Engineer: The target is Maintenance of telomere capping protein 2 (MTC2) from Saccharomyces cerevisiae, and the binder is a 123-residue nanobody.

Target sequence: MGDHNLPDFQTCLKFSVTAKKSFLCMYRDSVSKEKLASSMPSTCDIQLKRAINDAYPGGGIKVTVLNSTTASLDSLATTHVKEFEIVIIPDINSLLQPDQAKLVKIMRDCTVAIEKAQSTRIFIGVVHWNNPVQPSGAAKDGDEAGKPAPKTRIFLPTSLRMGAWLKHKFWFACAPPYLDFESSTESSINTRANNSIGMAEEEKQEPESKRSIILNEEANLNDVFVGSTVRRYILDIMVHLRTHRLTYNAKAGGVYTNSLDDVVLLSRLIGLHSGKMFVSPSHVKEASRWYFPMHLELVQRSSMDSSLLYGSDPNLVDEMLEKLAKIKCEEVNEFENPLFLESLVVKNVLSKVVPPV

Starting nanobody: EVQLVESGGRLVRTGGSLRLSCAASGFTFSNYAMGWFRQAPGKEREVVAAISYSGGSTWHADFVKGRFTISRDNAKNTVYLQMNSLKPEDTAVYYCAAEPYFGTLEDWEFDYWGQGTQVTVSS

Structure prediction before any mutation:
Amino acid sequence: MGDHNLPDFQTCLKFSVTAKKSFLCMYRDSVSKEKLASSMPSTCDIQLKRAINDAYPGGGIKVTVLNSTTASLDSLATTHVKEFEIVIIPDINSLLQPDQAKLVKIMRDCTVAIEKAQSTRIFIGVVHWNNPVQPSGAAKDGDEAGKPAPKTRIFLPTSLRMGAWLKHKFWFACAPPYLDFESSTESSINTRANNSIGMAEEEKQEPESKRSIILNEEANLNDVFVGSTVRRYILDIMVHLRTHRLTYNAKAGGVYTNSLDDVVLLSRLIGLHSGKMFVSPSHVKEASRWYFPMHLELVQRSSMDSSLLYGSDPNLVDEMLEKLAKIKCEEVNEFENPLFLESLVVKNVLSKVVPPV
Amino acid sequence: EVQLVESGGRLVRTGGSLRLSCAASGFTFSNYAMGWFRQAPGKEREVVAAISYSGGSTWHADFVKGRFTISRDNAKNTVYLQMNSLKPEDTAVYYCAAEPYFGTLEDWEFDYWGQGTQVTVSS
Repeated sequence: MGDHNLPDFQTCLKFSVTAKKSFLCMYRDSVSKEKLASSMPSTCDIQLKRAINDAYPGGGIKVTVLNSTTASLDSLATTHVKEFEIVIIPDINSLLQPDQAKLVKIMRDCTVAIEKAQSTRIFIGVVHWNNPVQPSGAAKDGDEAGKPAPKTRIFLPTSLRMGAWLKHKFWFACAPPYLDFESSTESSINTRANNSIGMAEEEKQEPESKRSIILNEEANLNDVFVGSTVRRYILDIMVHLRTHRLTYNAKAGGVYTNSLDDVVLLSRLIGLHSGKMFVSPSHVKEASRWYFPMHLELVQRSSMDSSLLYGSDPNLVDEMLEKLAKIKCEEVNEFENPLFLESLVVKNVLSKVVPPV
Repeated sequence: EVQLVESGGRLVRTGGSLRLSCAASGFTFSNYAMGWFRQAPGKEREVVAAISYSGGSTWHADFVKGRFTISRDNAKNTVYLQMNSLKPEDTAVYYCAAEPYFGTLEDWEFDYWGQGTQVTVSS
């Protein structure tokens, strides 16, 4: 896995269930005619439900799909379940501003309920994104009609179309689950094997020990030691992110105080799953690569860079932003990451901040 | 040049009402959450109320809940604090502050600060 790839869904799901935290899942928009022409349900609902059921068989987790409508949000606000519930929001970045605010309140209330041990409801927000073709070098002054730019380029910085208050209710973003649709569909299985006993028996045996391990590790999570020097290392990373040239300083770069708690918790999870009862600097680096790219607020244009008021060349800032966007376009792979530029900033900061010995 | 200028602080009697205003300039006001903080002599600065960039979400500290109301007018680049049922313990310098989008409500999260306006509540 490259340092700039989104983390895998299975690991993110297990960490989020253990920590009782909500997360985002990034789906690249498809140009498939079937998806564009048909109404929901989308294949993301099916993929996510299947991945959750594979990780937690036996019905220990209730999975609910929430339509992104005002009525569905109102119903969710008044509905309570006793089970551990995962709510999938299949198109979270299509919510209008009033509904995003309503969801923030709902999620805040769910956090309080978790803290009081009254109920557990976490959210998976599905973000649909694409890399539309953009004009190279920006449109020229006074000549905007009929001037297409044929080059493919990712806008910098990438917008998720989510308000910051909503975005910060989710602790990281992951890649979609990898599922082999042809071998995993039951019609595919049925065409090669009858409704034979063999299919049923294979389904009964695989997932229970893996789920049991994840659920039982919640108690051990609090025992993972985090030393004061490691906590200072996390704070040092946060300061460097807030002051990075490409982060928008008027928004603290998107790095807030509660980021410390989330990065500590994620570092504990990474340490625990690597077989350690302590957090090392390498666990912090990995947690930082998971957490910060989704929260960073990058300068979108030179006018947002306050250093330009004090003699910096605005053309140089715009040139740097274009170079970063070009790298993203030229390094496309099968798991193209909409947060790739944010990940480069995190990598740069991690290379500069000296870890404790 | 970013500026936040508070106004409206004055002496009022216990039980009185007062409205504070904060005029913002030098940044895109509608992209920022806004907060009101207060600091009494010899005490740490504390958050009083906050409002999202659109005004769709508000938060009020428990010690002012039901008495103070934050609001904003993005067309006028102004945030307000309506203060009702004032008590002597509300005596403080009140500060307007702006932070990026996500409100954790910690004072070090706020990027821009006003100079403050004095509110004094007499018995």

Where is the site?

Analyst: It takes in target residues S68 to T70, N93 to Q100, S159 and R161 to G163, a mixture of helices and loops. Numbering is sequential along each chain, with no antibody scheme. All structures and binding outcomes here are computed predictions, not measurements.

Engineer: Would L105Y/E109T/F110Y, in CDR3, hurt how this binder sticks to the target?

Analyst: No, it's predicted to have no real effect. Neither the start nor this variant settles into a reliable pose, so there are no contacts to compare. The start remains the baseline.

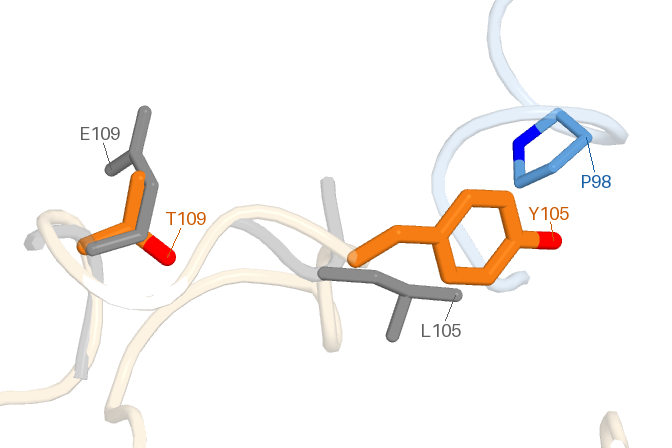
E109T and L105Y near target P98, with the old binder laid onto the new pose, old side chains gray, new ones orange and target residues blue. In every panel, a dashed line is a polar contact in that particular model; the text follows the consensus of the predictions, so the two can differ.

Engineer: Does A50T/E109T/F110Y hold onto the target as well as the baseline?

Analyst: It's predicted to do just as poorly. Pairing the same two CDR3 substitutions with a threonine in CDR2 still gives no dependable placement, and nothing is kept.

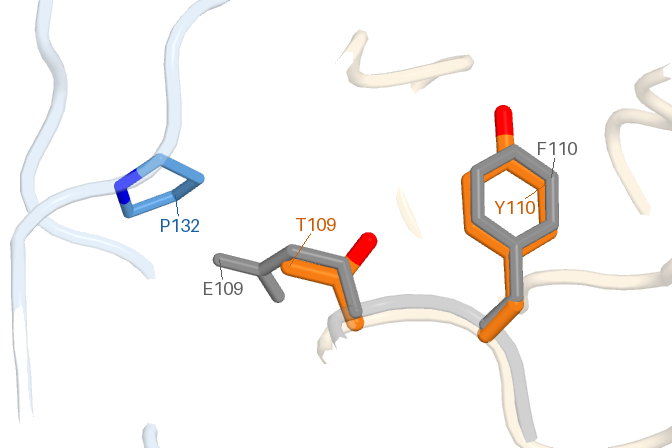
E109T and F110Y with target P132, the old binder overlaid on the new pose.

Engineer: Where does F102L/E109T/F110Y stand relative to the baseline?

Analyst: Ahead in predicted binding, so it becomes the baseline. A pose emerges in which CDR3's L102 makes a backbone-to-backbone hydrogen bond with target Q97 and rests against target R161, M162 and G163. Binder T109 has no lasting contact, and Y110 only grazes target K151. Leucine may fit that loop better than a rigid aromatic ring, though this trial doesn't isolate it.

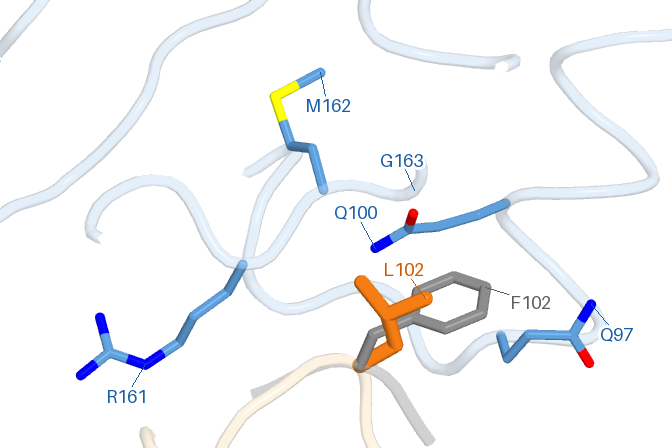
F102L with target Q97, Q100 and R161 to G163, the old binder overlaid on the new pose.

Engineer: Does L102F/G103A tend to improve or spoil binding?

Analyst: It's predicted to spoil it, and the baseline stays. The pose becomes uncertain, taking with it L102's contacts and G103's light touch on target L96 and Q97. Both substitutions add bulk to CDR3, so crowding is plausible, but either could be responsible.

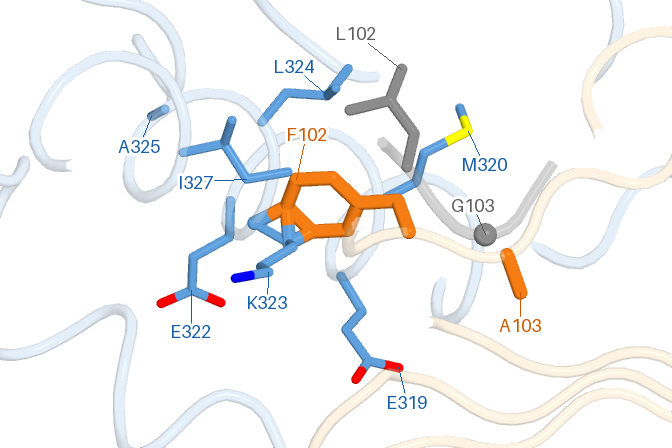
L102F/G103A with target E319, M320, K323 and their neighbours, the old binder overlaid on the new pose.

Engineer: Would N31D/S54T weaken the binder's grip?

Analyst: No, it's predicted to help greatly, and both are carried forward. In CDR1, N31's hydrogen bonds to target N130 and R161 give way to glancing contacts from D31. In CDR2, T54 brushes target D91 and S94, as serine does. Those contacts don't explain the gain, but the pose shifts. Binder G56 and S57 gain hydrogen bonds to the backbones of target T70 and L96, and binder W59 settles on target P98, while binder S52 stops packing against target S94.

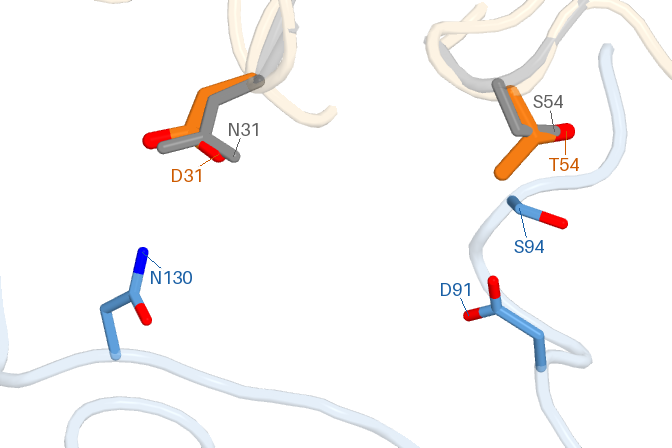
N31D/S54T with target D91, S94 and N130, the old binder overlaid on the new pose.

Engineer: With the reversal D31N, does it still hold on as well?

Analyst: Yes, just as well in the prediction, so the baseline keeps D31. N31 replaces faint contacts with a backbone hydrogen bond to target R161. Binder Y101 gains bonds to the backbones of target I154 and F155, while binder Y53 loses one to target D91. Since the advantage survives without aspartate, S54T appears to account for the previous gain, perhaps because its branched side chain steadies CDR2.

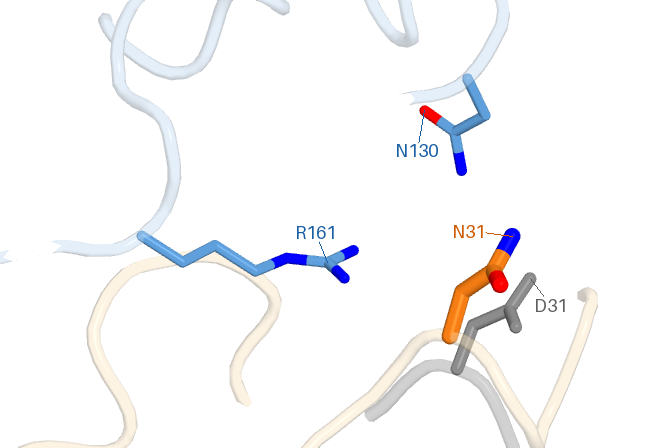
D31N with target N130 and R161.

Engineer: How does S52W/L102D compare with the baseline?

Analyst: Far behind in predicted binding, so it's dropped. In the baseline, CDR2's S52 lies against target L96, and binder L102 skims target Q97 and R161. The variant has no trustworthy pose. Tryptophan may be too large, or aspartate costly to bury, but the trial can't separate them.

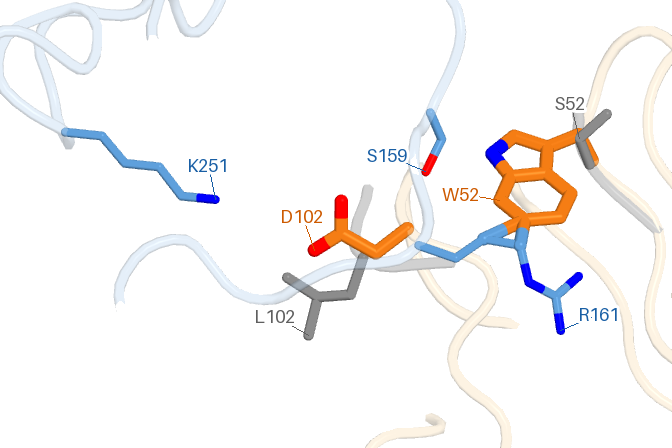
S52W/L102D with target S159, R161 and K251, the old binder overlaid on the new pose.

Engineer: Does T104S improve binding or spoil it?

Analyst: Neither, by the prediction, and T104 stays. Both side chains at this CDR3 position just reach target Q97, so the methyl group seems dispensable. Elsewhere, binder P100 meets target V133 and binder Y101 hydrogen-bonds to target R153, while binder D31 comes close to the like charge of target D29.

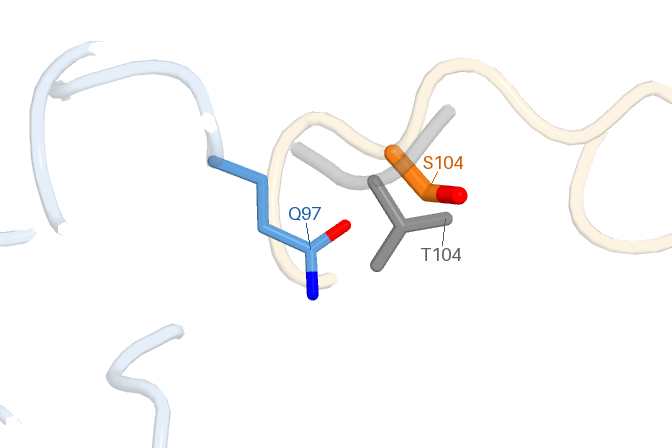
T104S with target Q97.

Engineer: Would T54R/L102M hurt binding?

Analyst: Probably, the prediction suggests, so neither is kept. R54 goes beyond threonine's light contacts, forming a salt bridge with target D91 and lying against target M40. M102 leans on target L96, whereas leucine skims target Q97 and R161. The pose shifts, bringing binder S30 and D31 onto target K35, but binder G103 loses its backbone bond with target Q97. That loss may outweigh the additions.

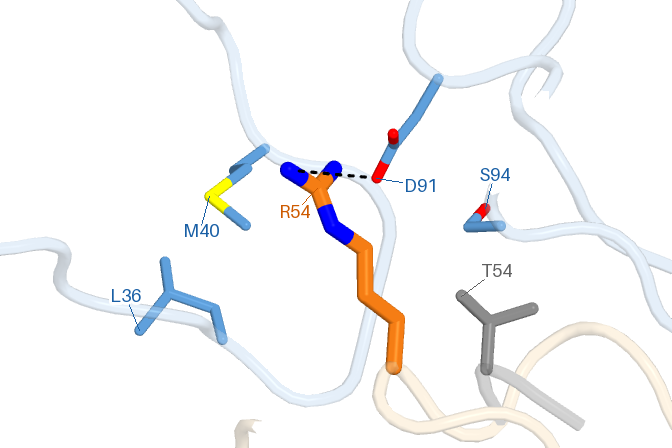
T54R with target L36, M40, D91 and S94.

Engineer: Does the A33N variant hold on as well as the baseline?

Analyst: Yes, and it's predicted to do even better, so it becomes the baseline. In CDR1, alanine hardly reaches target L96, while the longer asparagine packs against it. As the pose shifts, binder L102 regains its backbone bond with target Q97, and binder Y53 loses its bond to target D91. The benefit plausibly comes from filling space beside that target leucine.

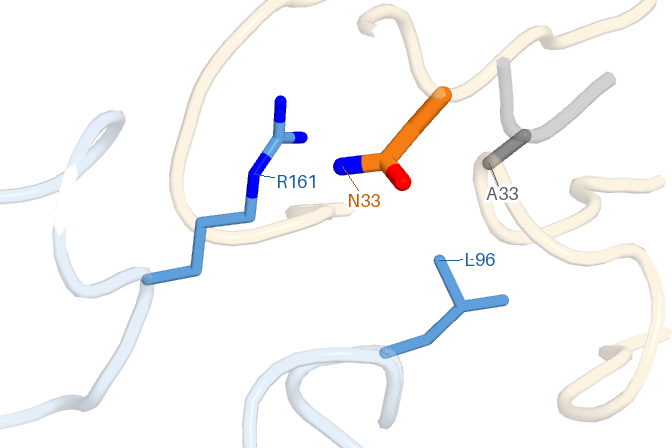
A33N with target L96 and R161.

Engineer: Where does D31N/T104S stand against that baseline?

Analyst: Level in predicted binding, so it isn't adopted. N31 keeps the backbone bond to target R161 and adds a hydrogen bond to target N130. S104 hydrogen-bonds to target Q97, where threonine packs. The pose moves, and binder Y53 gains target N93, but the backbone bonds from binder T58 to target T70 and binder L102 to target Q97 disappear. Gains and losses may cancel.

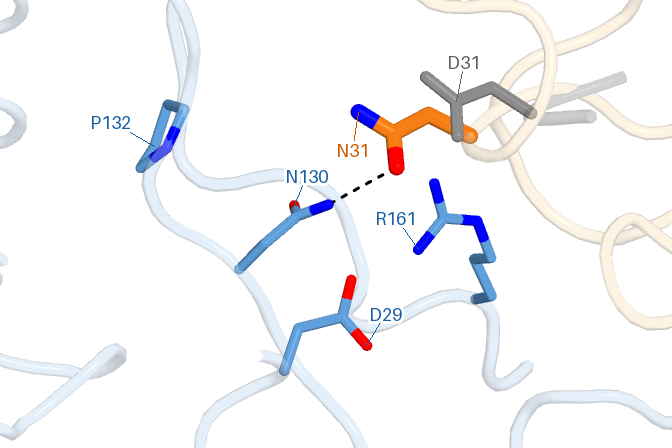
D31N with target D29, N130, P132 and R161.

Engineer: Does the G103Q substitution tend to help or harm?

Analyst: It's predicted to harm binding severely, so glycine stays. G103 bonds backbone to backbone with target Q97, and with glutamine the binder has no reliable placement. This CDR3 position likely needs glycine's small size or the backbone angles it allows.

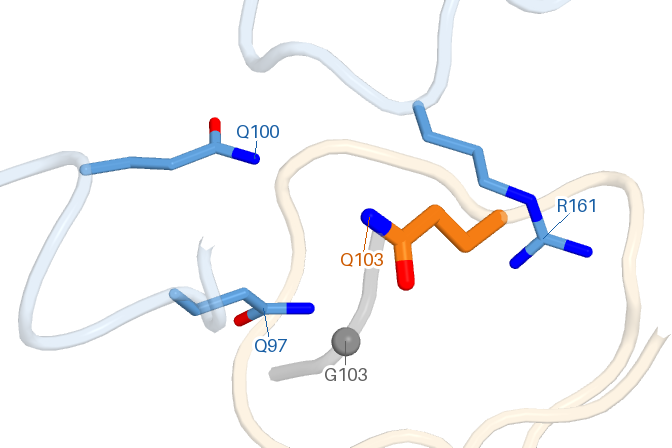
G103Q with target Q97, Q100 and R161, the old binder overlaid on the new pose.

Engineer: Would D31N/T58Y/W108K make it stick less well?

Analyst: No real effect is expected, and the baseline is unchanged. N31 retains the backbone bond to target R161. In CDR2, Y58 retains the backbone bond to target T70 and adds packing there. In CDR3, K108 reaches target G146, where tryptophan has no steady partner, and binder Y101 and T109 pick up target K147. A wider footprint doesn't necessarily improve predicted binding.

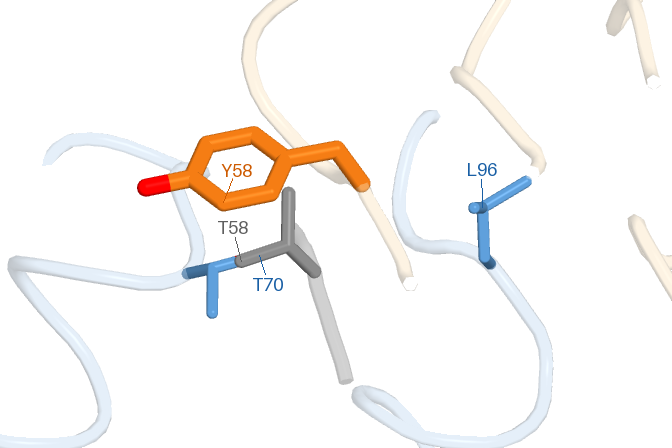
T58Y with target T70 and L96.

Engineer: Does D31Y/T54R/D111Q still hold on as well?

Analyst: Yes, about equally in the prediction, so the baseline stands. Y31 keeps the backbone bond to target R161 and rests on target P132. Where T54 packs against target S94, R54 also reaches target H128 and forms salt bridges with target D29 and D91. CDR3's position 111 has no stable contact either way. However, binder N33 loses its packing on target L96, and binder T58 its bond to target T70. Arginine suits the acidic patch, yet neither variant carrying it comes out ahead.

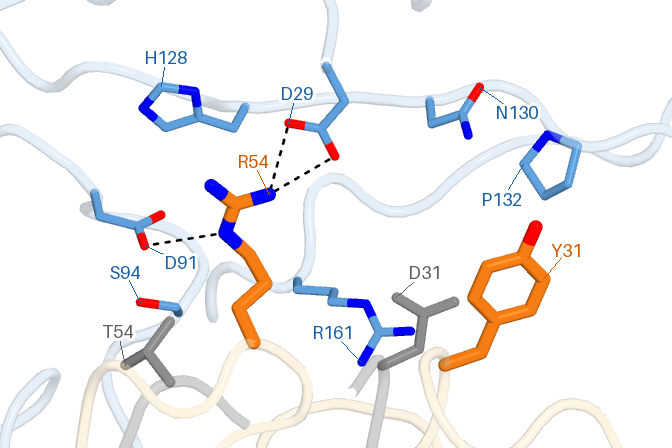
T54R and D31Y with target D29, D91, S94, H128, P132 and R161.

Engineer: Which design is best overall?

Analyst: The one carrying N31D/A33N/S54T/F102L/E109T/F110Y. Its predicted binding is far better than the start's, with moderate confidence in the modelled interface.

Final sequence: EVQLVESGGRLVRTGGSLRLSCAASGFTFSDYNMGWFRQAPGKEREVVAAISYTGGSTWHADFVKGRFTISRDNAKNTVYLQMNSLKPEDTAVYYCAAEPYLGTLEDWTYDYWGQGTQVTVSS

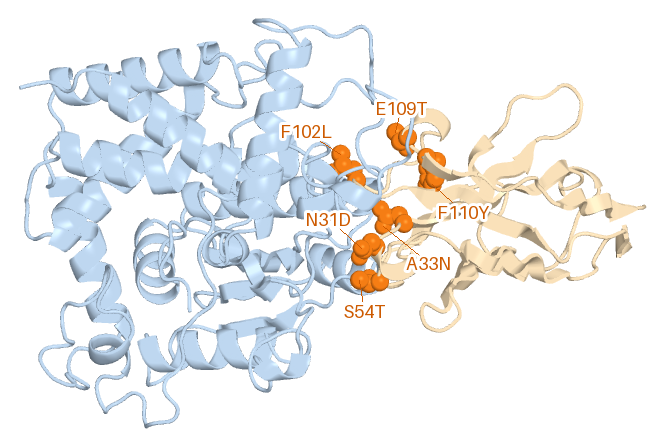
The whole final complex, with the target pale blue, the binder pale orange and side chains that differ from the start as orange spheres.

Engineer: What does this target want from a binder?

Analyst: The predictions favor a CDR3 whose backbone pairs with target Q97, using leucine at 102 against target R161 to G163 and glycine at 103. They also favor asparagine at binder 33 against target L96, and threonine at binder 54 beside target S94. Around these, binder S52 and S57 supply small hydrogen-bonding side chains, Y53 lies against target S94 and R161, and binder W59 and L105 cover target P98, though no trial isolates their contributions.

Binder positions 31 and 58 look tolerant, perhaps because they bond through backbone, and 104 accepts serine or threonine. The predictions argue against replacing G103 and, less certainly because those substitutions come paired, against tryptophan at 52 or phenylalanine, aspartate or methionine at 102. Extra salt bridges or peripheral contacts bring no predicted gain when the central contacts with target L96 and Q97 slip.